# Designing an antibody against a Flavobacteriaceae cupin

The target was a cupin type-2 domain-containing protein from Flavobacteriaceae, possibly just one domain of it: MYQINDTIKNQAFNKLQVSKLNDGPAETLLISLEKDATFPEHTAPRDAQIIVLEGEINFHINSEVYPIKTHQDFKFPKDIPHWVKAMENSKFLIIR

The starting antibody Fv, with heavy (H:) and light (L:) chains each numbered sequentially, was: VH: QVQLQESGPGLVKPSETLSLTCTVSGYSITDGYFWNWIRQPFGKGLEWMGYIDFDGVAMFNPSLKNRVTISRDTSKNQFSLKLSSVTAADTAVYYCARSEFSRFFDYWGQGTTVTVSS VL: DIQMTQSPSSLSASVGDRVTITCRASQDISDELNWYQQKPGKAPKLLIYYHDKLHSGVPSRFSGSGSGTDYTFTISSLQPEDIATYFCQQALYYPQTFGGGTKLEIK

The predicted pose of the binder on its target:
Amino acid sequence: MYQINDTIKNQAFNKLQVSKLNDGPAETLLISLEKDATFPEHTAPRDAQIIVLEGEINFHINSEVYPIKTHQDFKFPKDIPHWVKAMENSKFLIIR
Amino acid sequence: QVQLQESGPGLVKPSETLSLTCTVSGYSITDGYFWNWIRQPFGKGLEWMGYIDFDGVAMFNPSLKNRVTISRDTSKNQFSLKLSSVTAADTAVYYCARSEFSRFFDYWGQGTTVTVSS
Amino acid sequence: DIQMTQSPSSLSASVGDRVTITCRASQDISDELNWYQQKPGKAPKLLIYYHDKLHSGVPSRFSGSGSGTDYTFTISSLQPEDIATYFCQQALYYPQTFGGGTKLEIK
């Protein structure tokens, strides 16, 4: 019935790792991004929110850079190209 | 072991739609990765055409001016390319390939030649 | 689109020679630069990713280096089986783009 999930705790750092934590009315993705690795440029199909669980990432959008640190969040619109670089081993959620 | 294999007609008439299918074995296309189409005109370089990802989200090369559609049939573990309004310039070898997001293409099909001719 | 300028377009070298191929991106691609080998009639094969990482099973005579906009691919001692066309590819920005290729022949 109700279950505790350890995916966030257990997802390893290996370049870029992605898991889907929730696929209901909203989608939640878990990203593990190794230091200096990138999540190359792409768009989201819906408006999205990043929440950084650990580490620090540089979020690149419209030729601007937004450093997002542990326990910070950032919202961005659908259909706008963006990419991410990890400044240290980082885990973050994308909610959309 | 992951394998990709292209299939489809080798000859297409001008103004018609080119249609190709990539059959994937050894990995479910819904479990991860991006599933790409890349072409190579004879004697020329490689051109990325687009992908469909493990969630069914597609992205296309803008240079193809909305002529490209990429879709999938998850029950057959296949993804497909349609290229509309073809001309002789679309004559090429067409490859399907797997990538970890956009990073690099690690598995490729053998390629299939499509000729656009009357 | 990011233009990838690859040079030379062709070269001939002897077995045992050191071979160097260069690739320049029209803007910084943050080390997201890959190298592929393509033998006649075959699909490209990934050799190097993220500018200097050797893909599994690739011989150590192949290497990559560079940063920013300028990247280099090297074969330390050319072997007969290395006859192929080599392509660079940037992987940071959409659309992903390839260099024009370098056709390598043995003298």

Every structure and binding outcome here is a computed prediction rather than a measurement.

## Around the target's Lys20, Arg96 and Trp83

The first trial changed H:Asp55 to Arg and L:Glu32 to His, and the predicted effect was weaker binding. In CDR-H2, H:Asp55 had formed salt bridges with Lys20 and Arg96 (unprefixed residues are the target's), while L:Glu32 in CDR-L1 had hydrogen-bonded to Thr38. The variant could not be placed reliably. Arginine might be repelled by those two positive neighbors, but either replacement could have been responsible. The starting design remained the reference, the best so far.

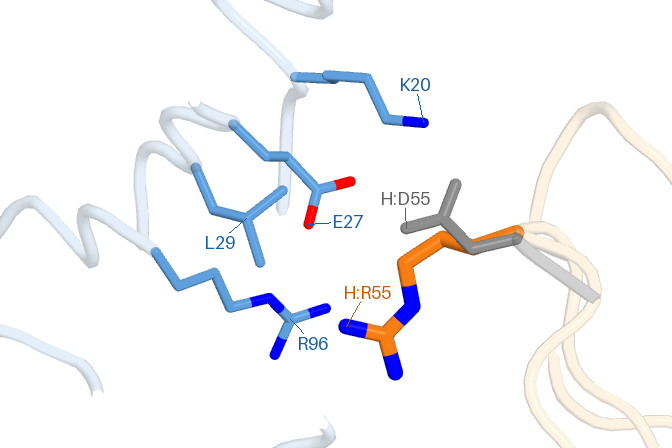
H:Asp55 to Arg, overlaid on the earlier pose near Lys20, Glu27 and Arg96, with the old side chain gray, the new one orange and target residues blue. The close-ups each come from a single predicted structure, whose polar contacts are dashed; some don't hold up in repeat predictions, and the text doesn't count them.

Per the model, changing L:Leu92 to Phe probably impaired recognition. This CDR-L3 leucine had rested against Trp83 and shared a backbone hydrogen bond with Glu41. The variant's pose was uncertain, though a rigid ring may simply have fitted less well. Leucine stayed.

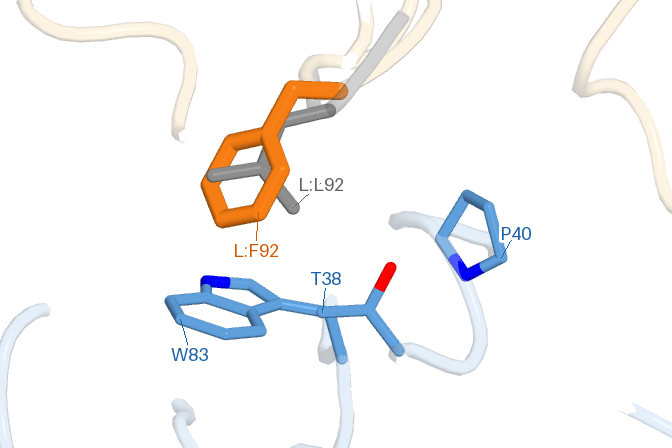
L:Leu92 to Phe beside Thr38, Pro40 and Trp83.

With H:Asp55 to Ala and H:Ser102 to Thr, predicted affinity stayed about where it was. Alanine gave up both salt bridges, and threonine in CDR-H3 only grazed Pro40 and Glu41, where serine had leaned on Pro40. The bridges therefore looked dispensable, at least in this pairing, perhaps because the aspartate also sat near the negative Glu27. Neither replacement was kept.

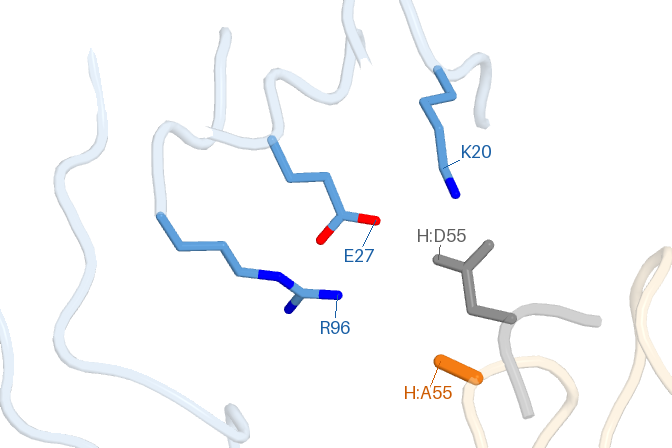
H:Asp55 to Ala near Lys20, Glu27 and Arg96.

The predicted effect of H:Arg103 to Gln together with L:Ser30 to Tyr was stronger binding. Glutamine lost the arginine's hydrogen bond to the Thr38 backbone but still touched Pro40. Tyrosine traded a hydrogen bond to Lys85 for contact with Trp83, and L:Tyr50 newly met Lys15. Aromatic packing could have helped, as could removing a positive charge near Lys15. The pair became the reference.

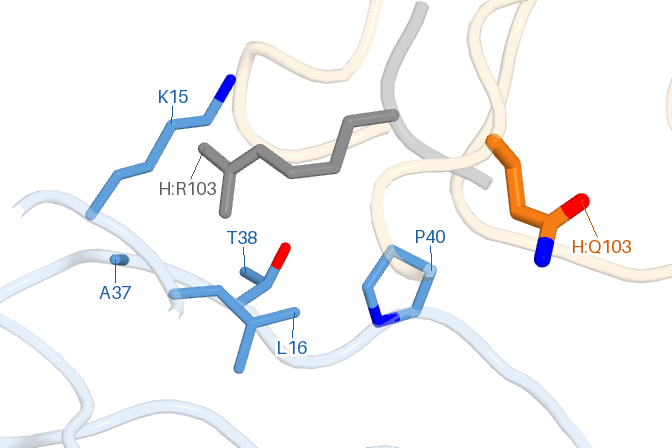
H:Arg103 to Gln among Lys15, Leu16, Thr38 and Pro40.

## The Thr38 and Pro40 stretch

Per the model, L:Glu32 to Gln probably impaired recognition severely. The glutamate had hydrogen-bonded to Thr38, and the variant had no dependable pose. Glutamine is nearly the same size and can also form hydrogen bonds, which suggested that the negative charge mattered. The replacement was dropped.

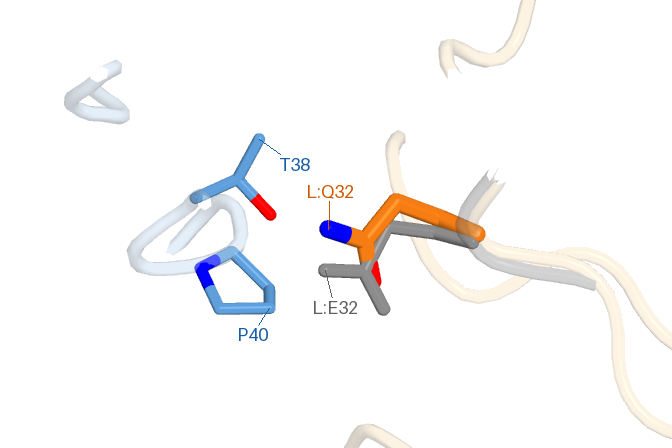
L:Glu32 to Gln, overlaid on the earlier pose beside Thr38 and Pro40.

With L:Glu32 to Gln and L:Ala91 to Gly, predicted affinity fell. The alanine, in CDR-L3, had only brushed Pro40, while the glutamate had held Thr38. The loss was smaller than with glutamine alone, but the pose was again uncertain, so contacts could not explain the difference. The reference stood.

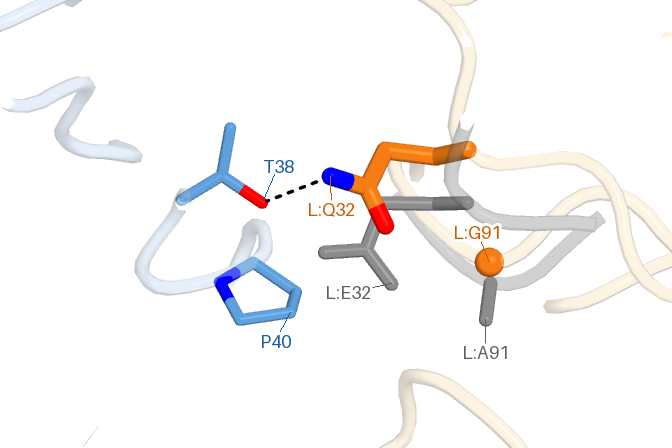
L:Glu32 to Gln and L:Ala91 to Gly near Thr38 and Pro40.

## The strand from Leu16 to Lys20

The expected effect of H:Phe101 to Arg with L:Tyr50 to Phe was much weaker binding. H:Phe101 had nestled against Leu16, Val18 and Phe39, and L:Tyr50 in CDR-L2 had lain against Lys15. No trustworthy pose emerged. Putting a charge into that hydrophobic patch seemed the likelier cause, although the lost tyrosine hydroxyl was not tested separately. Both were discarded.

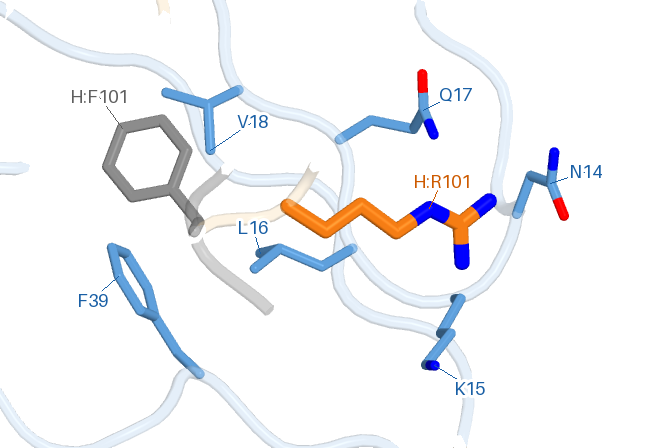
H:Phe101 to Arg, overlaid on the earlier pose near Leu16, Val18 and Phe39.

Per the model, H:Gly32 to Leu probably enhanced recognition greatly. The CDR-H1 glycine had made no consistent contact, whereas leucine reached Ser19. This lone replacement plausibly worked by covering target surface that glycine, lacking a side chain, had left bare. It was carried into the new reference.

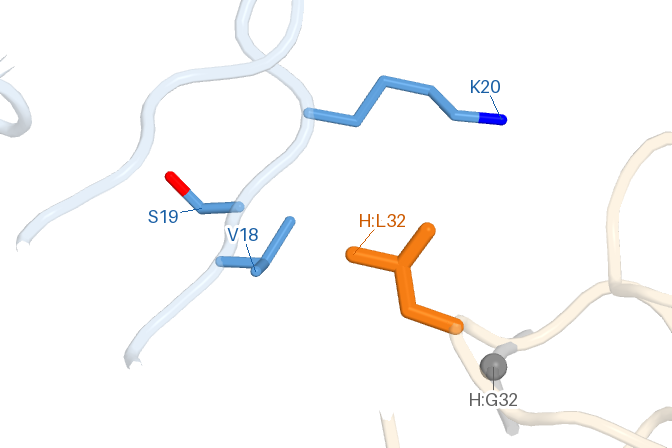
H:Gly32 to Leu beside Val18, Ser19 and Lys20.

## Lys15 and the Glu41 loop

With L:Glu32 to Trp and L:Tyr94 to Phe, predicted affinity fell sharply. In the current reference, L:Glu32 also formed a salt bridge with Lys15. Tryptophan lost it, despite touching Lys15, Thr38 and Pro40 and hydrogen-bonding to Thr38. Phenylalanine kept the backbone hydrogen bond to Glu41 but lost the packing there. Elsewhere, H:Thr30 gained a backbone hydrogen bond to Lys20, but H:Leu32 left Ser19, H:Asp55 lost its bridge to Lys20 and H:Met59 left His42, suggesting a shifted fit. Neither replacement was retained.

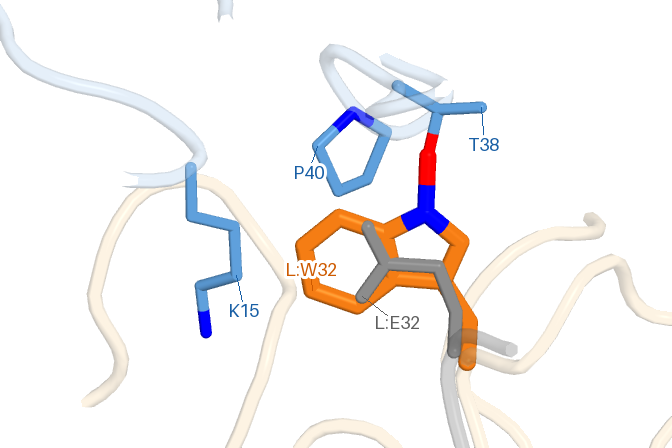
L:Glu32 to Trp against Lys15, Thr38 and Pro40.

The computed effect of H:Ser102 to Glu with L:Leu92 to His was weaker binding. Glutamate turned the serine's hydrogen bond with Lys15 into a salt bridge and touched Leu16. Histidine kept the leucine's contacts with Thr38, Glu41 and Trp83 but lost Pro40. Other contacts reshuffled, with H:Phe101 leaving Leu16 and L:Tyr30 leaving Lys85. The new bridge apparently did not repay the disturbed packing, and the reference was unchanged.

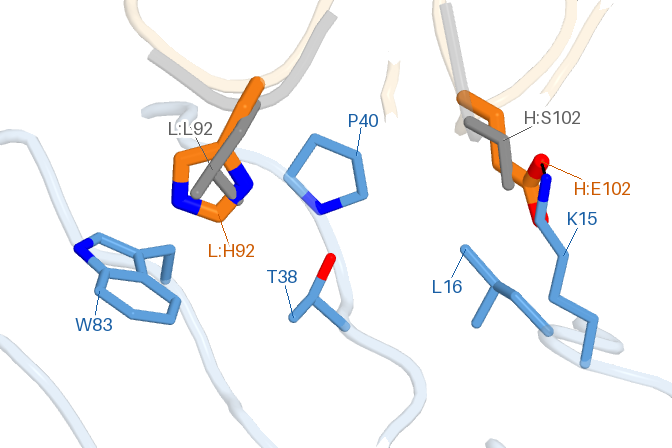
L:Leu92 to His and H:Ser102 to Glu among Lys15, Leu16, Thr38, Pro40 and Trp83.

## Phe39, Thr43 and the CDR-H2 contacts

Per the model, H:Met59 to Glu with H:Phe101 to Leu probably impaired recognition badly. The CDR-H2 methionine had lain against His42 and Thr43; glutamate gained a hydrogen bond to Thr43 but lost His42. Leucine still touched Leu16 and Val18 but no longer reached Phe39. Losing that aromatic pairing, or placing a charge where methionine had been, could explain the drop. Both were set aside.

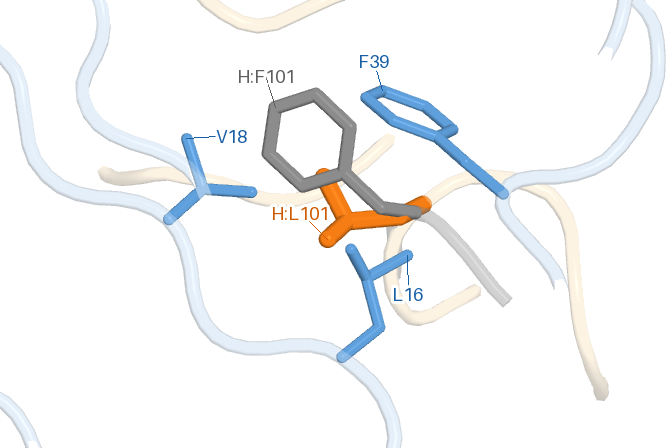
H:Phe101 to Leu near Leu16, Val18 and Phe39.

With H:Asp55 to Lys and H:Val57 to Ile, predicted affinity fell steeply. The aspartate had bridged Lys20 and Arg96, the valine had rested on Pro45, and the variant's placement was unreliable. Charge repulsion would fit the earlier arginine result, though isoleucine's extra bulk could also have contributed. The reference held.

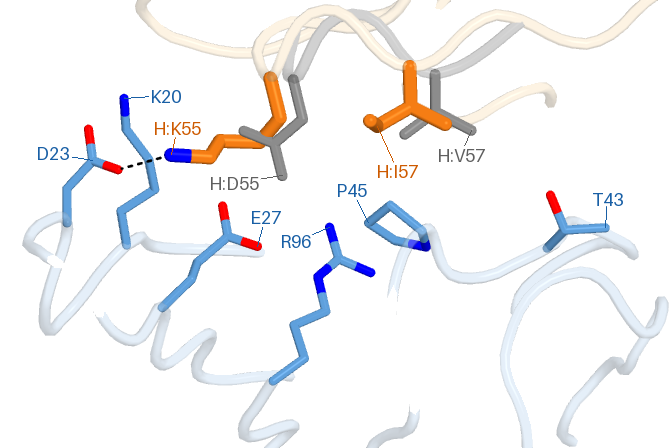
H:Asp55 to Lys and H:Val57 to Ile near Lys20, Glu27, Pro45 and Arg96.

The predicted effect of H:Phe54 to Leu with H:Asp55 to Gly was much weaker binding. The phenylalanine had lain along Lys20, beside the aspartate's salt bridges, and the variant had no well-defined pose. Since alanine had been tolerated at H:55, lost bridges alone seemed an insufficient explanation. The missing ring or a floppier loop may have mattered. Neither replacement went forward.

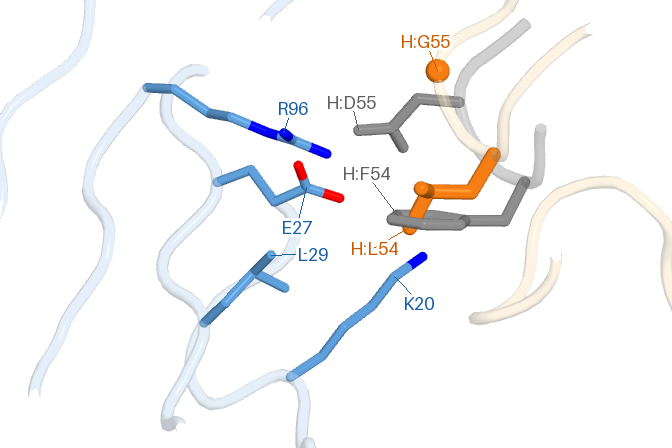
H:Phe54 to Leu and H:Asp55 to Gly near Lys20, Glu27 and Arg96.

## The light chain opposite Lys15

Per the model, H:Met59 to Gly with L:Glu32 to Arg probably did serious harm to recognition. Glycine gave up the contacts with His42 and Thr43. Arginine hydrogen-bonded to Thr38 and its backbone and touched Pro40, but lost the salt bridge to Lys15, while H:Phe101 slipped off Leu16. Reversing the charge and stripping away the methionine were both plausible costs, and both replacements were dropped.

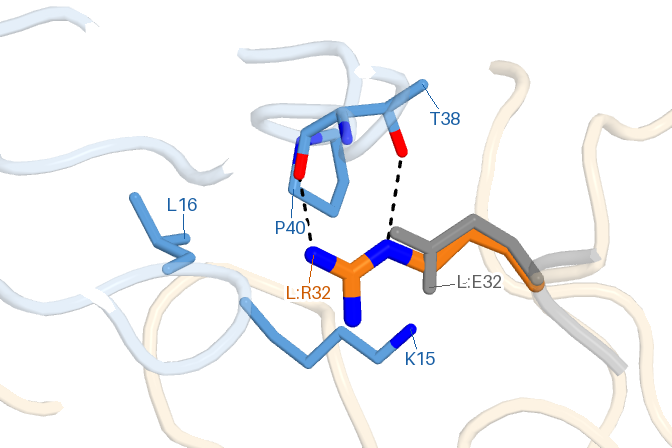
L:Glu32 to Arg among Lys15, Leu16, Thr38 and Pro40.

With L:Tyr50 to His and L:Lys53 to Thr, predicted affinity rose. Histidine preserved the tyrosine's contact with Lys15, and threonine added a hydrogen bond to it, where the CDR-L2 lysine had made no lasting contact. Removing a positive charge near Lys15 may also have helped. H:Phe34 and H:Gln103 gained contact with His42, while H:Met59 lost it and H:Phe101 left Leu16. Both replacements were kept, with the credit undivided between them.

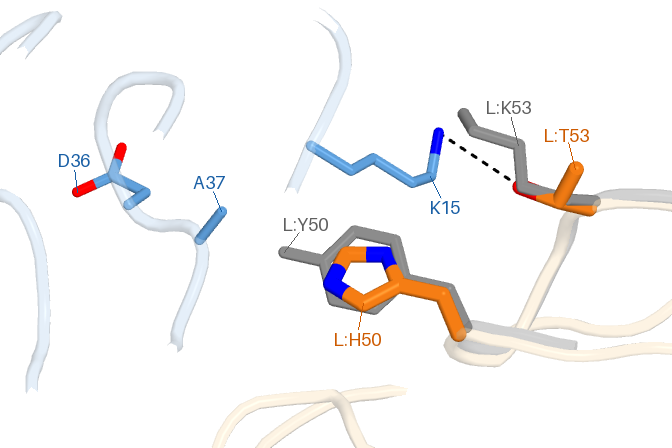
L:Tyr50 to His and L:Lys53 to Thr near Lys15, Asp36 and Ala37.

## What this target wants

That variant was the best overall, with a confidently modeled interface and far stronger predicted binding than the start. It carried H:Gly32 to Leu, H:Arg103 to Gln, L:Ser30 to Tyr, L:Tyr50 to His and L:Lys53 to Thr.

Its sequence was: VH: QVQLQESGPGLVKPSETLSLTCTVSGYSITDLYFWNWIRQPFGKGLEWMGYIDFDGVAMFNPSLKNRVTISRDTSKNQFSLKLSSVTAADTAVYYCARSEFSQFFDYWGQGTTVTVSS VL: DIQMTQSPSSLSASVGDRVTITCRASQDIYDELNWYQQKPGKAPKLLIYHHDTLHSGVPSRFSGSGSGTDYTFTISSLQPEDIATYFCQQALYYPQTFGGGTKLEIK

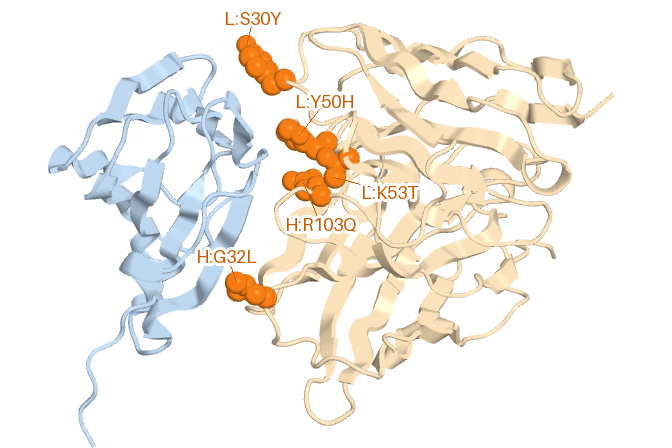
The whole final complex, with the target pale blue, the binder pale orange and side chains that differ from the start as orange spheres.

The predictions favored nonpolar side chains at several points: leucine at H:32 against Val18 and Ser19, phenylalanine at H:101 against Val18 and Phe39, and leucine at L:92 against Thr38, Pro40 and Trp83. They also favored tyrosine at L:30 beside Trp83, and retaining H:Phe54, H:Met59 and L:Tyr94, though these were only tested in pairs.

Among polar positions, the clearest preference was glutamate at L:32, facing Thr38. Neutral polar residues suited H:103, near Glu41 and His42, and L:50 and L:53, around Lys15. Aspartate at H:55 paired with Lys20 and Arg96, but alanine appeared tolerable.

The predictions disfavored variants with a positive charge at H:55, H:101 or L:32, or a ring at L:92. An added hydrogen bond or salt bridge was no guarantee of better predicted binding when existing packing was lost.